The starting design was a nanobody of 126 residues that sat against a largely helical face of 7,8-dihydroneopterin aldolase from Piscirickettsiaceae, holding on mostly through CDR3. All structures and outcomes here were computed, and none was measured by experiment.

Target sequence: MDWIHIEGIRAQCVIGVHDWEKQSPQPIEIDLNLGCDLSAAGQSDDLTQTLDYKAITDDVLAWAQASRFELIETLAETLCQQLLDRYPLAQSVKMKLMKPHAVPYVGNVGLSIERHRGE

Starting nanobody: QVQLVESGGGLVQAGGSLRLSCAVSGRTFPIFQMGWFRQAPGKEREFVATINLRTGEILYADSVKGRFTISRDTAKNMVFLQMNSLKIEDTALYYCAVLLLNGDLALQSPRLVAYWGQGTQVTVSS

This is the structural model for those sequences.
Amino acid sequence: MDWIHIEGIRAQCVIGVHDWEKQSPQPIEIDLNLGCDLSAAGQSDDLTQTLDYKAITDDVLAWAQASRFELIETLAETLCQQLLDRYPLAQSVKMKLMKPHAVPYVGNVGLSIERHRGE
Amino acid sequence: QVQLVESGGGLVQAGGSLRLSCAVSGRTFPIFQMGWFRQAPGKEREFVATINLRTGEILYADSVKGRFTISRDTAKNMVFLQMNSLKIEDTALYYCAVLLLNGDLALQSPRLVAYWGQGTQVTVSS
Repeated sequence: MDWIHIEGIRAQCVIGVHDWEKQSPQPIEIDLNLGCDLSAAGQSDDLTQTLDYKAITDDVLAWAQASRFELIETLAETLCQQLLDRYPLAQSVKMKLMKPHAVPYVGNVGLSIERHRGE
Repeated sequence: QVQLVESGGGLVQAGGSLRLSCAVSGRTFPIFQMGWFRQAPGKEREFVATINLRTGEILYADSVKGRFTISRDTAKNMVFLQMNSLKIEDTALYYCAVLLLNGDLALQSPRLVAYWGQGTQVTVSS
């Protein structure tokens, strides 16, 4: 399984259970690892044989910034599902989603999930 | 597999009415919004109407307010668009749309749509 890495995506997102979190966006950080077979693209130099990491980043930013979920679990699940649906070449997605300002005196809190096509 | 099936399109004279329906099948996750977009020849796909399936909140494009009514049947996972007082400029391919994002209804663009139907043609003649 070959992997494309997109690290350090920063979005402003309405996310959380508390009233103050629902009133304004807060920063979130997303790292993605997208699993796909890259051998065809490596052999052909053909963009259509690989994942477009610029397009993926633009989609993730748009989706996160348009959402208002309470749980980061739900946001991450939804983003992973939409990535697998939008990008047929992706067989797997690993997502790390962090809320760096969620807890005072803690540098970062969040989760990591992994989802596979056909699950 | 998620499948969206639209029906109810056709040819109608200006001032007439049509009722579109959309059924969703094969879903395995919550759907937060359903709605309608349309695309006239040579134009970009544009927003028409949406309904939040959790709250019942509705948003219409300005061009259709007062003439179109969106409604839902939550028991059957169906959404309907009643189109009254049709104008020639309403001629378009009408697409059912599903959004998985729990978000602000005011944010409507094709990029946010998770699943599209195949579309049903509405043609309004003079």

Numbering is sequential along each chain and follows no antibody scheme. In CDR3, Leu100 rested on the target's Gln82, Leu101 on its Trp63, and Leu107 and Leu112 on its Ala66. The binder's Arg111 formed a salt bridge with target Asp59, while Asn102, Val113 and Tyr115 hydrogen-bonded to target Arg68, Arg86 and Asp85, respectively. From CDR1, Phe32 leaned on the target's Phe69. Every substitution below was made in the binder.

The first candidate, with aspartate in place of Thr55 and valine in place of Ala114, was predicted to bind much worse. Thr55 in CDR2 had made no steady contact, and Ala114 in CDR3 had only grazed target Gln82. The candidate could not be placed reliably, and those sparse contacts did not explain why.

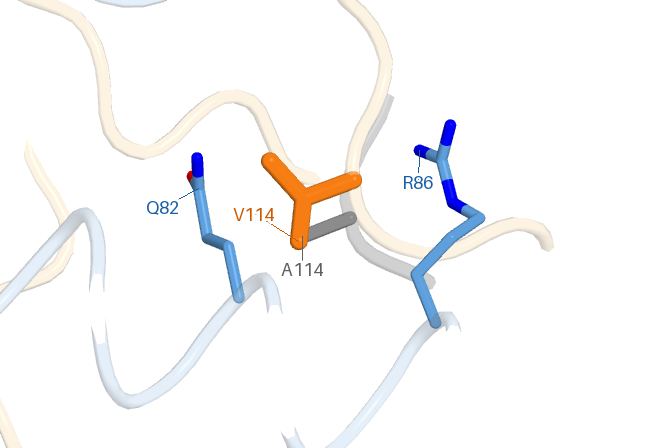
Valine in place of Ala114 near target Gln82 and Arg86, with the old side chain gray, the new one orange and target residues blue. The close-ups each come from a single predicted structure, whose polar contacts are dashed; some don't hold up in repeat predictions, and the text doesn't count them.

With asparagine in place of Arg54 and valine in place of Ala114, the complex was expected to form less readily. Val114 settled against target Gln82 and the binder's Leu112 reached target Ala62, while CDR2 position 54 had no steady contact before or after. The added packing left the decline unexplained.

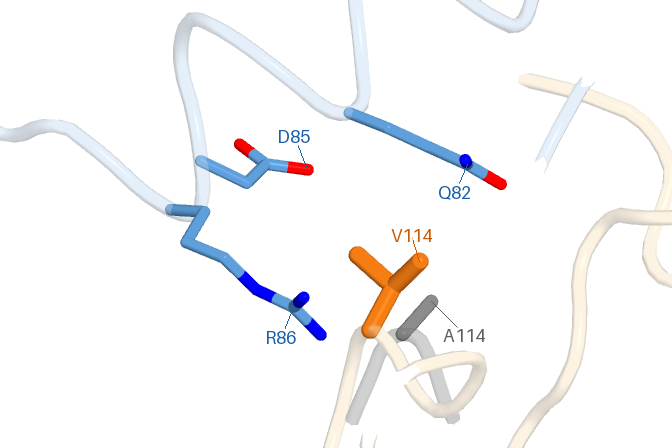
Valine in place of Ala114, with target Gln82, Asp85 and Arg86.

The next candidate had leucine in place of Gly103, aspartate in place of Ser109 and valine in place of Ala114, and its predicted engagement waned. Leu103 lay against target Ala66, which glycine had only brushed, Val114 met target Gln82, and Asp109 found no partner. The binder's Asn102 gained a hydrogen bond to the backbone of target Arg68, but Arg111 lost its backbone bond to target Trp63. Replacing a flexible glycine may have strained CDR3.

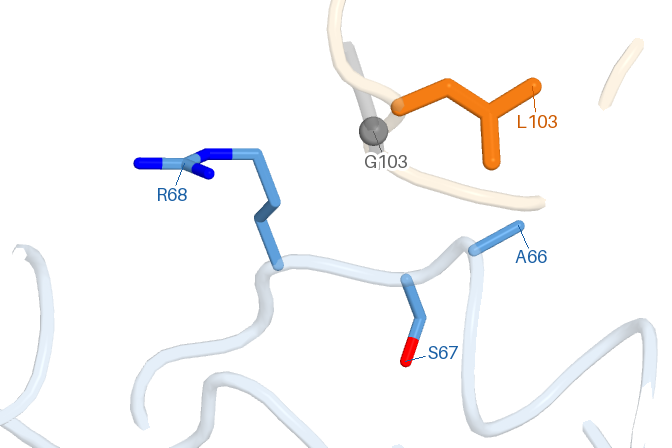
Leucine in place of Gly103, with target Ala66, Ser67 and Arg68.

After receiving glutamine in place of Leu100, alanine in place of Asn102 and glutamine in place of Val113, the binder was predicted to hold far more loosely. No dependable pose emerged. These CDR3 residues had touched target Gln82, Arg68 and Phe69, and Arg86, so three parts of the interface were altered at once.

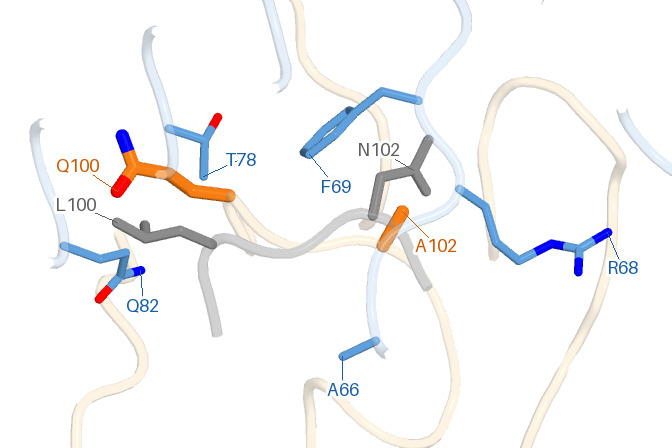
Alanine in place of Asn102 and glutamine in place of Leu100, with target Arg68, Phe69 and Gln82.

As a result of tyrosine in place of Val113 and valine in place of Ala114, predicted affinity was gained, and this became the running best. Tyr113 kept the backbone hydrogen bond to target Arg86, and Val114 now nestled among target Trp63, Gln82, Asp85 and Arg86. The binder's Leu100 added a backbone bond to target Gln82 and Asp104 a salt bridge to target Arg68, though Arg111 lost its backbone bond to Trp63. Valine had appeared in three poorer candidates, so its fit probably depended on the accompanying residues.

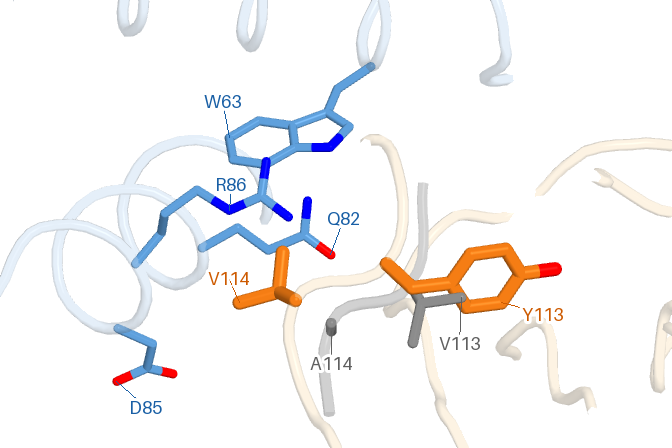
Valine in place of Ala114 and tyrosine in place of Val113, with target Trp63, Gln82, Asp85 and Arg86.

Carrying tryptophan in place of Gly103, methionine in place of Leu112 and lysine in place of Tyr115, the binder was severely impaired in predicted binding against the running best. Gly103 had skimmed target Ala66 and Arg68, Leu112 had contacted target Ala62 and Trp63, and Tyr115 had bonded to target Asp85. Crowding by tryptophan was plausible, but there was no trustworthy pose to check.

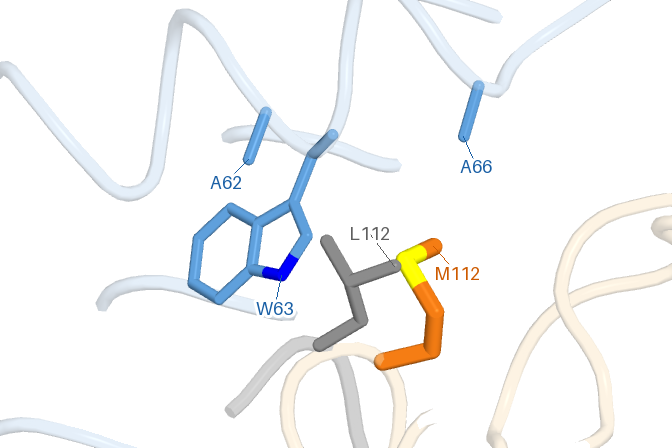
Methionine in place of Leu112, with target Ala62, Trp63 and Ala66.

The variant with alanine in place of Leu101 and leucine in place of Val114 was computed to bind much worse. Both original residues had lain against target Trp63, and the variant found no convincing pose. Alanine may have left a gap beside the ring, or the longer leucine may have overfilled valine's niche.

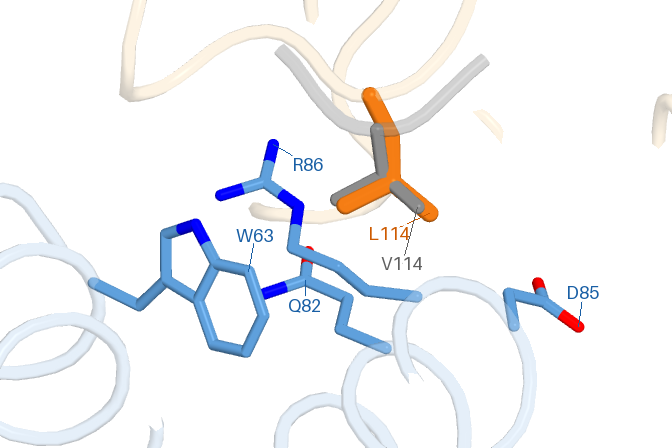
Leucine in place of Val114, with target Trp63, Gln82, Asp85 and Arg86.

Given arginine in place of Asn52, threonine in place of Leu99 and phenylalanine in place of Tyr113, the complex was expected to form more readily, and all three were carried forward. Leu99 in CDR3 had hardly reached target Gln82, whereas threonine hydrogen-bonded to it, a natural pairing of hydroxyl and amide. Phe113 kept the backbone bond to target Arg86, and CDR2 position 52 still had no steady contact. The binder's Leu101 gained packing on target Gln82, Leu112 lost a backbone bond to target Trp63, and Asn102 rearranged its bonding to target Arg68.

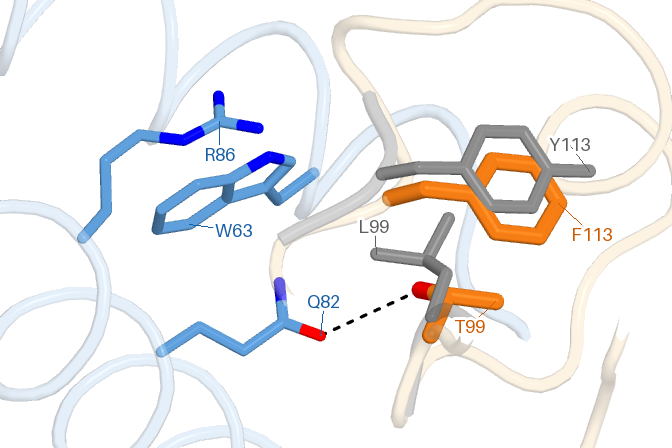
Phenylalanine in place of Tyr113 and threonine in place of Leu99, with target Trp63, Gln82 and Arg86.

With phenylalanine in place of Leu105, tryptophan in place of Pro110 and threonine in place of Val114, all in CDR3, modelled engagement weakened. Phe105 made no steady contact, and Trp110 leaned on target Arg86. Thr114 hydrogen-bonded to target Gln82 but gave up valine's other neighbours, while the binder's Thr99 and Leu100 lost their bonds to that glutamine. The new hydroxyl may have competed for an already satisfied partner.

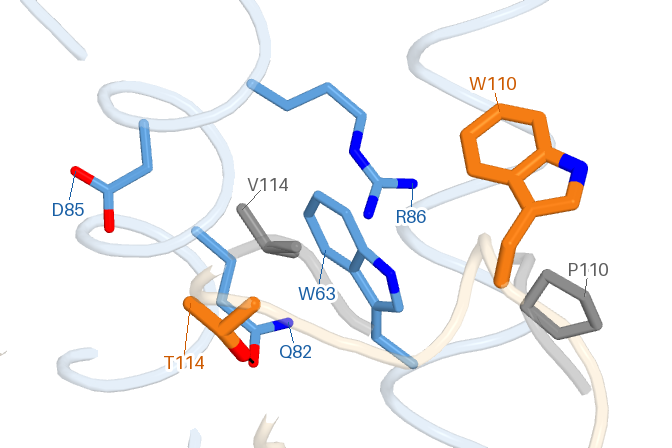
Threonine in place of Val114 and tryptophan in place of Pro110, with target Trp63, Gln82, Asp85 and Arg86.

After taking glutamate in place of Phe29, asparagine in place of Leu100 and isoleucine in place of Val114, the binder was expected to hold far more loosely. Phe29 in CDR1 had rested on target Glu77, where glutamate, perhaps repelled by the like charge, made no steady contact. Asn100 lost leucine's packing on target Gln81 and Gln82, Ile114 retained only target Trp63 and Gln82, and the binder's Thr99 lost its hydrogen bond.

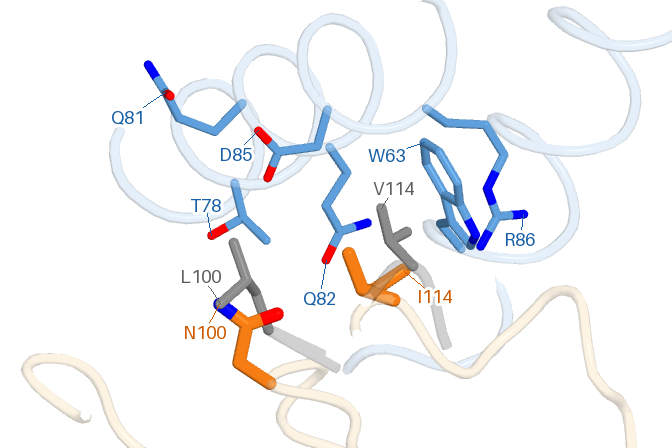
Isoleucine in place of Val114 and asparagine in place of Leu100, with target Trp63, Gln81, Gln82, Asp85 and Arg86.

With tyrosine in place of Thr28, isoleucine in place of Val114 and glycine in place of Tyr115, predicted affinity was essentially neither gained nor lost, and the running best stood. Position 28 in CDR1 remained without a partner, Ile114 touched target Gln82 and Asp85, and Thr99 lost its bond to Gln82. Glycine surrendered tyrosine's hold on Asp85, but the binder's Gln1 and Val2 picked up that aspartate and Arg27 reached target Glu119, which may have compensated.

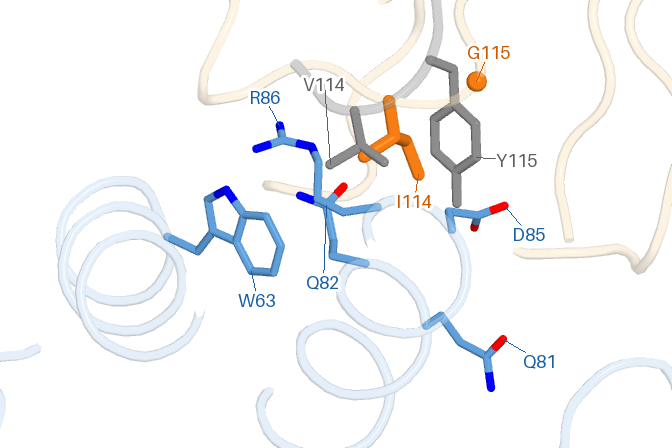
Isoleucine in place of Val114 and glycine in place of Tyr115, with target Trp63, Gln82 and Asp85.

Carrying tyrosine in place of Phe29, alanine in place of Thr99 and tyrosine in place of Arg111, the binder fell far below the running best in predicted binding. It could not be positioned with confidence. Alanine lacked the hydroxyl that suited target Gln82, and tyrosine lacked the charge that paired Arg111 with target Asp59, so either loss could have mattered, as could the change beside target Glu77.

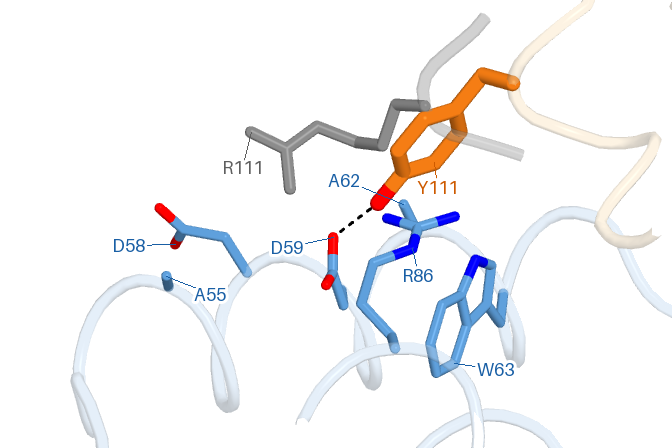
Tyrosine in place of Arg111, with target Asp58, Asp59, Ala62, Trp63 and Arg86.

The variant with alanine in place of Thr28, phenylalanine in place of Leu100 and aspartate in place of Phe113 was predicted to bind much worse. Ala28 made no steady contact, and Phe100 only skimmed the target. Asp113 formed a salt bridge with target Arg86 and a hydrogen bond with target Gln82, but the pose shifted, breaking the bonds from the binder's Arg111 to target Asp59 and from Thr99 to Gln82. The new ion pair apparently could not repay that disruption.

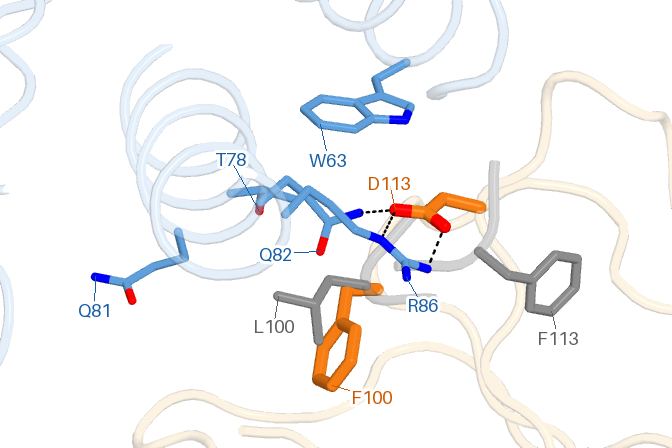
Phenylalanine in place of Leu100 and aspartate in place of Phe113, with target Trp63, Gln81, Gln82 and Arg86.

With glutamate in place of Leu100, isoleucine in place of Arg111 and glutamine in place of Val114, the complex was expected to form far less readily. No credible pose was found. Two nonpolar side chains around target Gln82 had become polar, and the positive charge facing target Asp58 and Asp59 had gone.

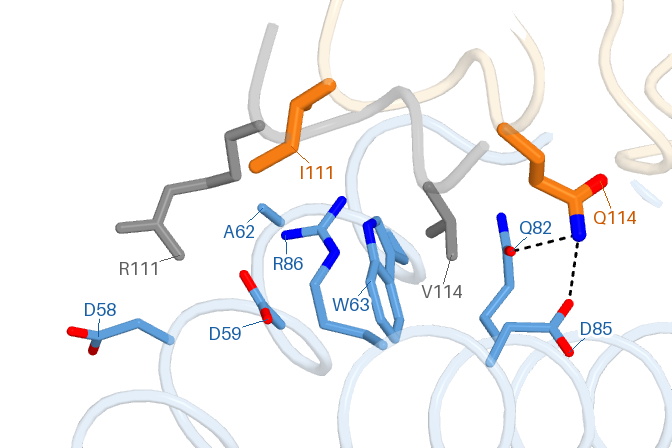
Isoleucine in place of Arg111 and glutamine in place of Val114, with target Asp59, Trp63, Gln82 and Arg86.

With lysine in place of Phe32 and valine in place of Gln33, predicted engagement intensified, making this the running best. Lys32 barely reached target Phe69, on which phenylalanine had rested, and position 33 had no steady contact either way. The contacts did not explain the gain from this CDR1 pair.

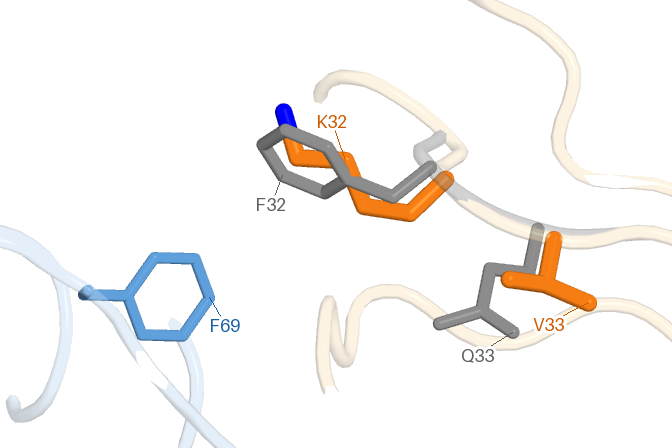
Lysine in place of Phe32 and valine in place of Gln33, with target Phe69.

After receiving methionine in place of Asn102 and aspartate in place of Phe113, the binder was predicted to hold far more loosely. No reliable pose remained. Asn102 had hydrogen-bonded to the backbone of target Arg68 and lain against target Phe69, and methionine had no amide to offer there. Aspartate also put a charge where Phe113 had made a backbone bond to target Arg86.

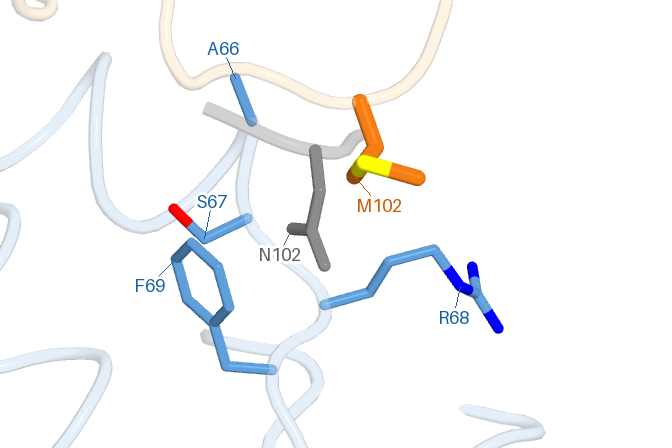
Methionine in place of Asn102, laid onto the earlier design's pose, with target Ala66, Ser67, Arg68 and Phe69.

The best design overall carried Lys32, Val33, Arg52, Thr99, Phe113 and Val114. It had a confidently modelled interface and was predicted to bind far better than the start.

Final nanobody: QVQLVESGGGLVQAGGSLRLSCAVSGRTFPIKVMGWFRQAPGKEREFVATIRLRTGEILYADSVKGRFTISRDTAKNMVFLQMNSLKIEDTALYYCAVTLLNGDLALQSPRLFVYWGQGTQVTVSS

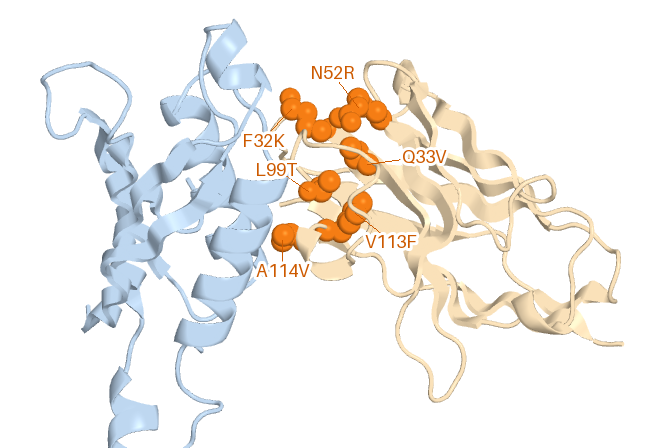
The whole final complex, with the target pale blue, the binder pale orange and side chains that differ from the start as orange spheres.

Substitutions always came in groups, so preferences at single positions remain inferences. The predictions favored a CDR3 that covered the target's Trp63, Ala66 and Gln82 with modest aliphatic side chains: leucines at binder positions 100, 101, 107 and 112, and valine at 114, where isoleucine was tolerated once. They also favored Thr99 for target Gln82, Arg111 for target Asp59, Asn102 for the target's Arg68 loop, Phe29 against target Glu77, and an aromatic residue at 113 with its backbone bonded to target Arg86. The binder's Tyr115 and the ring of Phe32 appeared dispensable. The changes to avoid, by these predictions, were bulk at binder position 103, polar or aromatic residues at 100, aspartate or glutamine at 113, polar residues at 114, and loss of the charge at 111.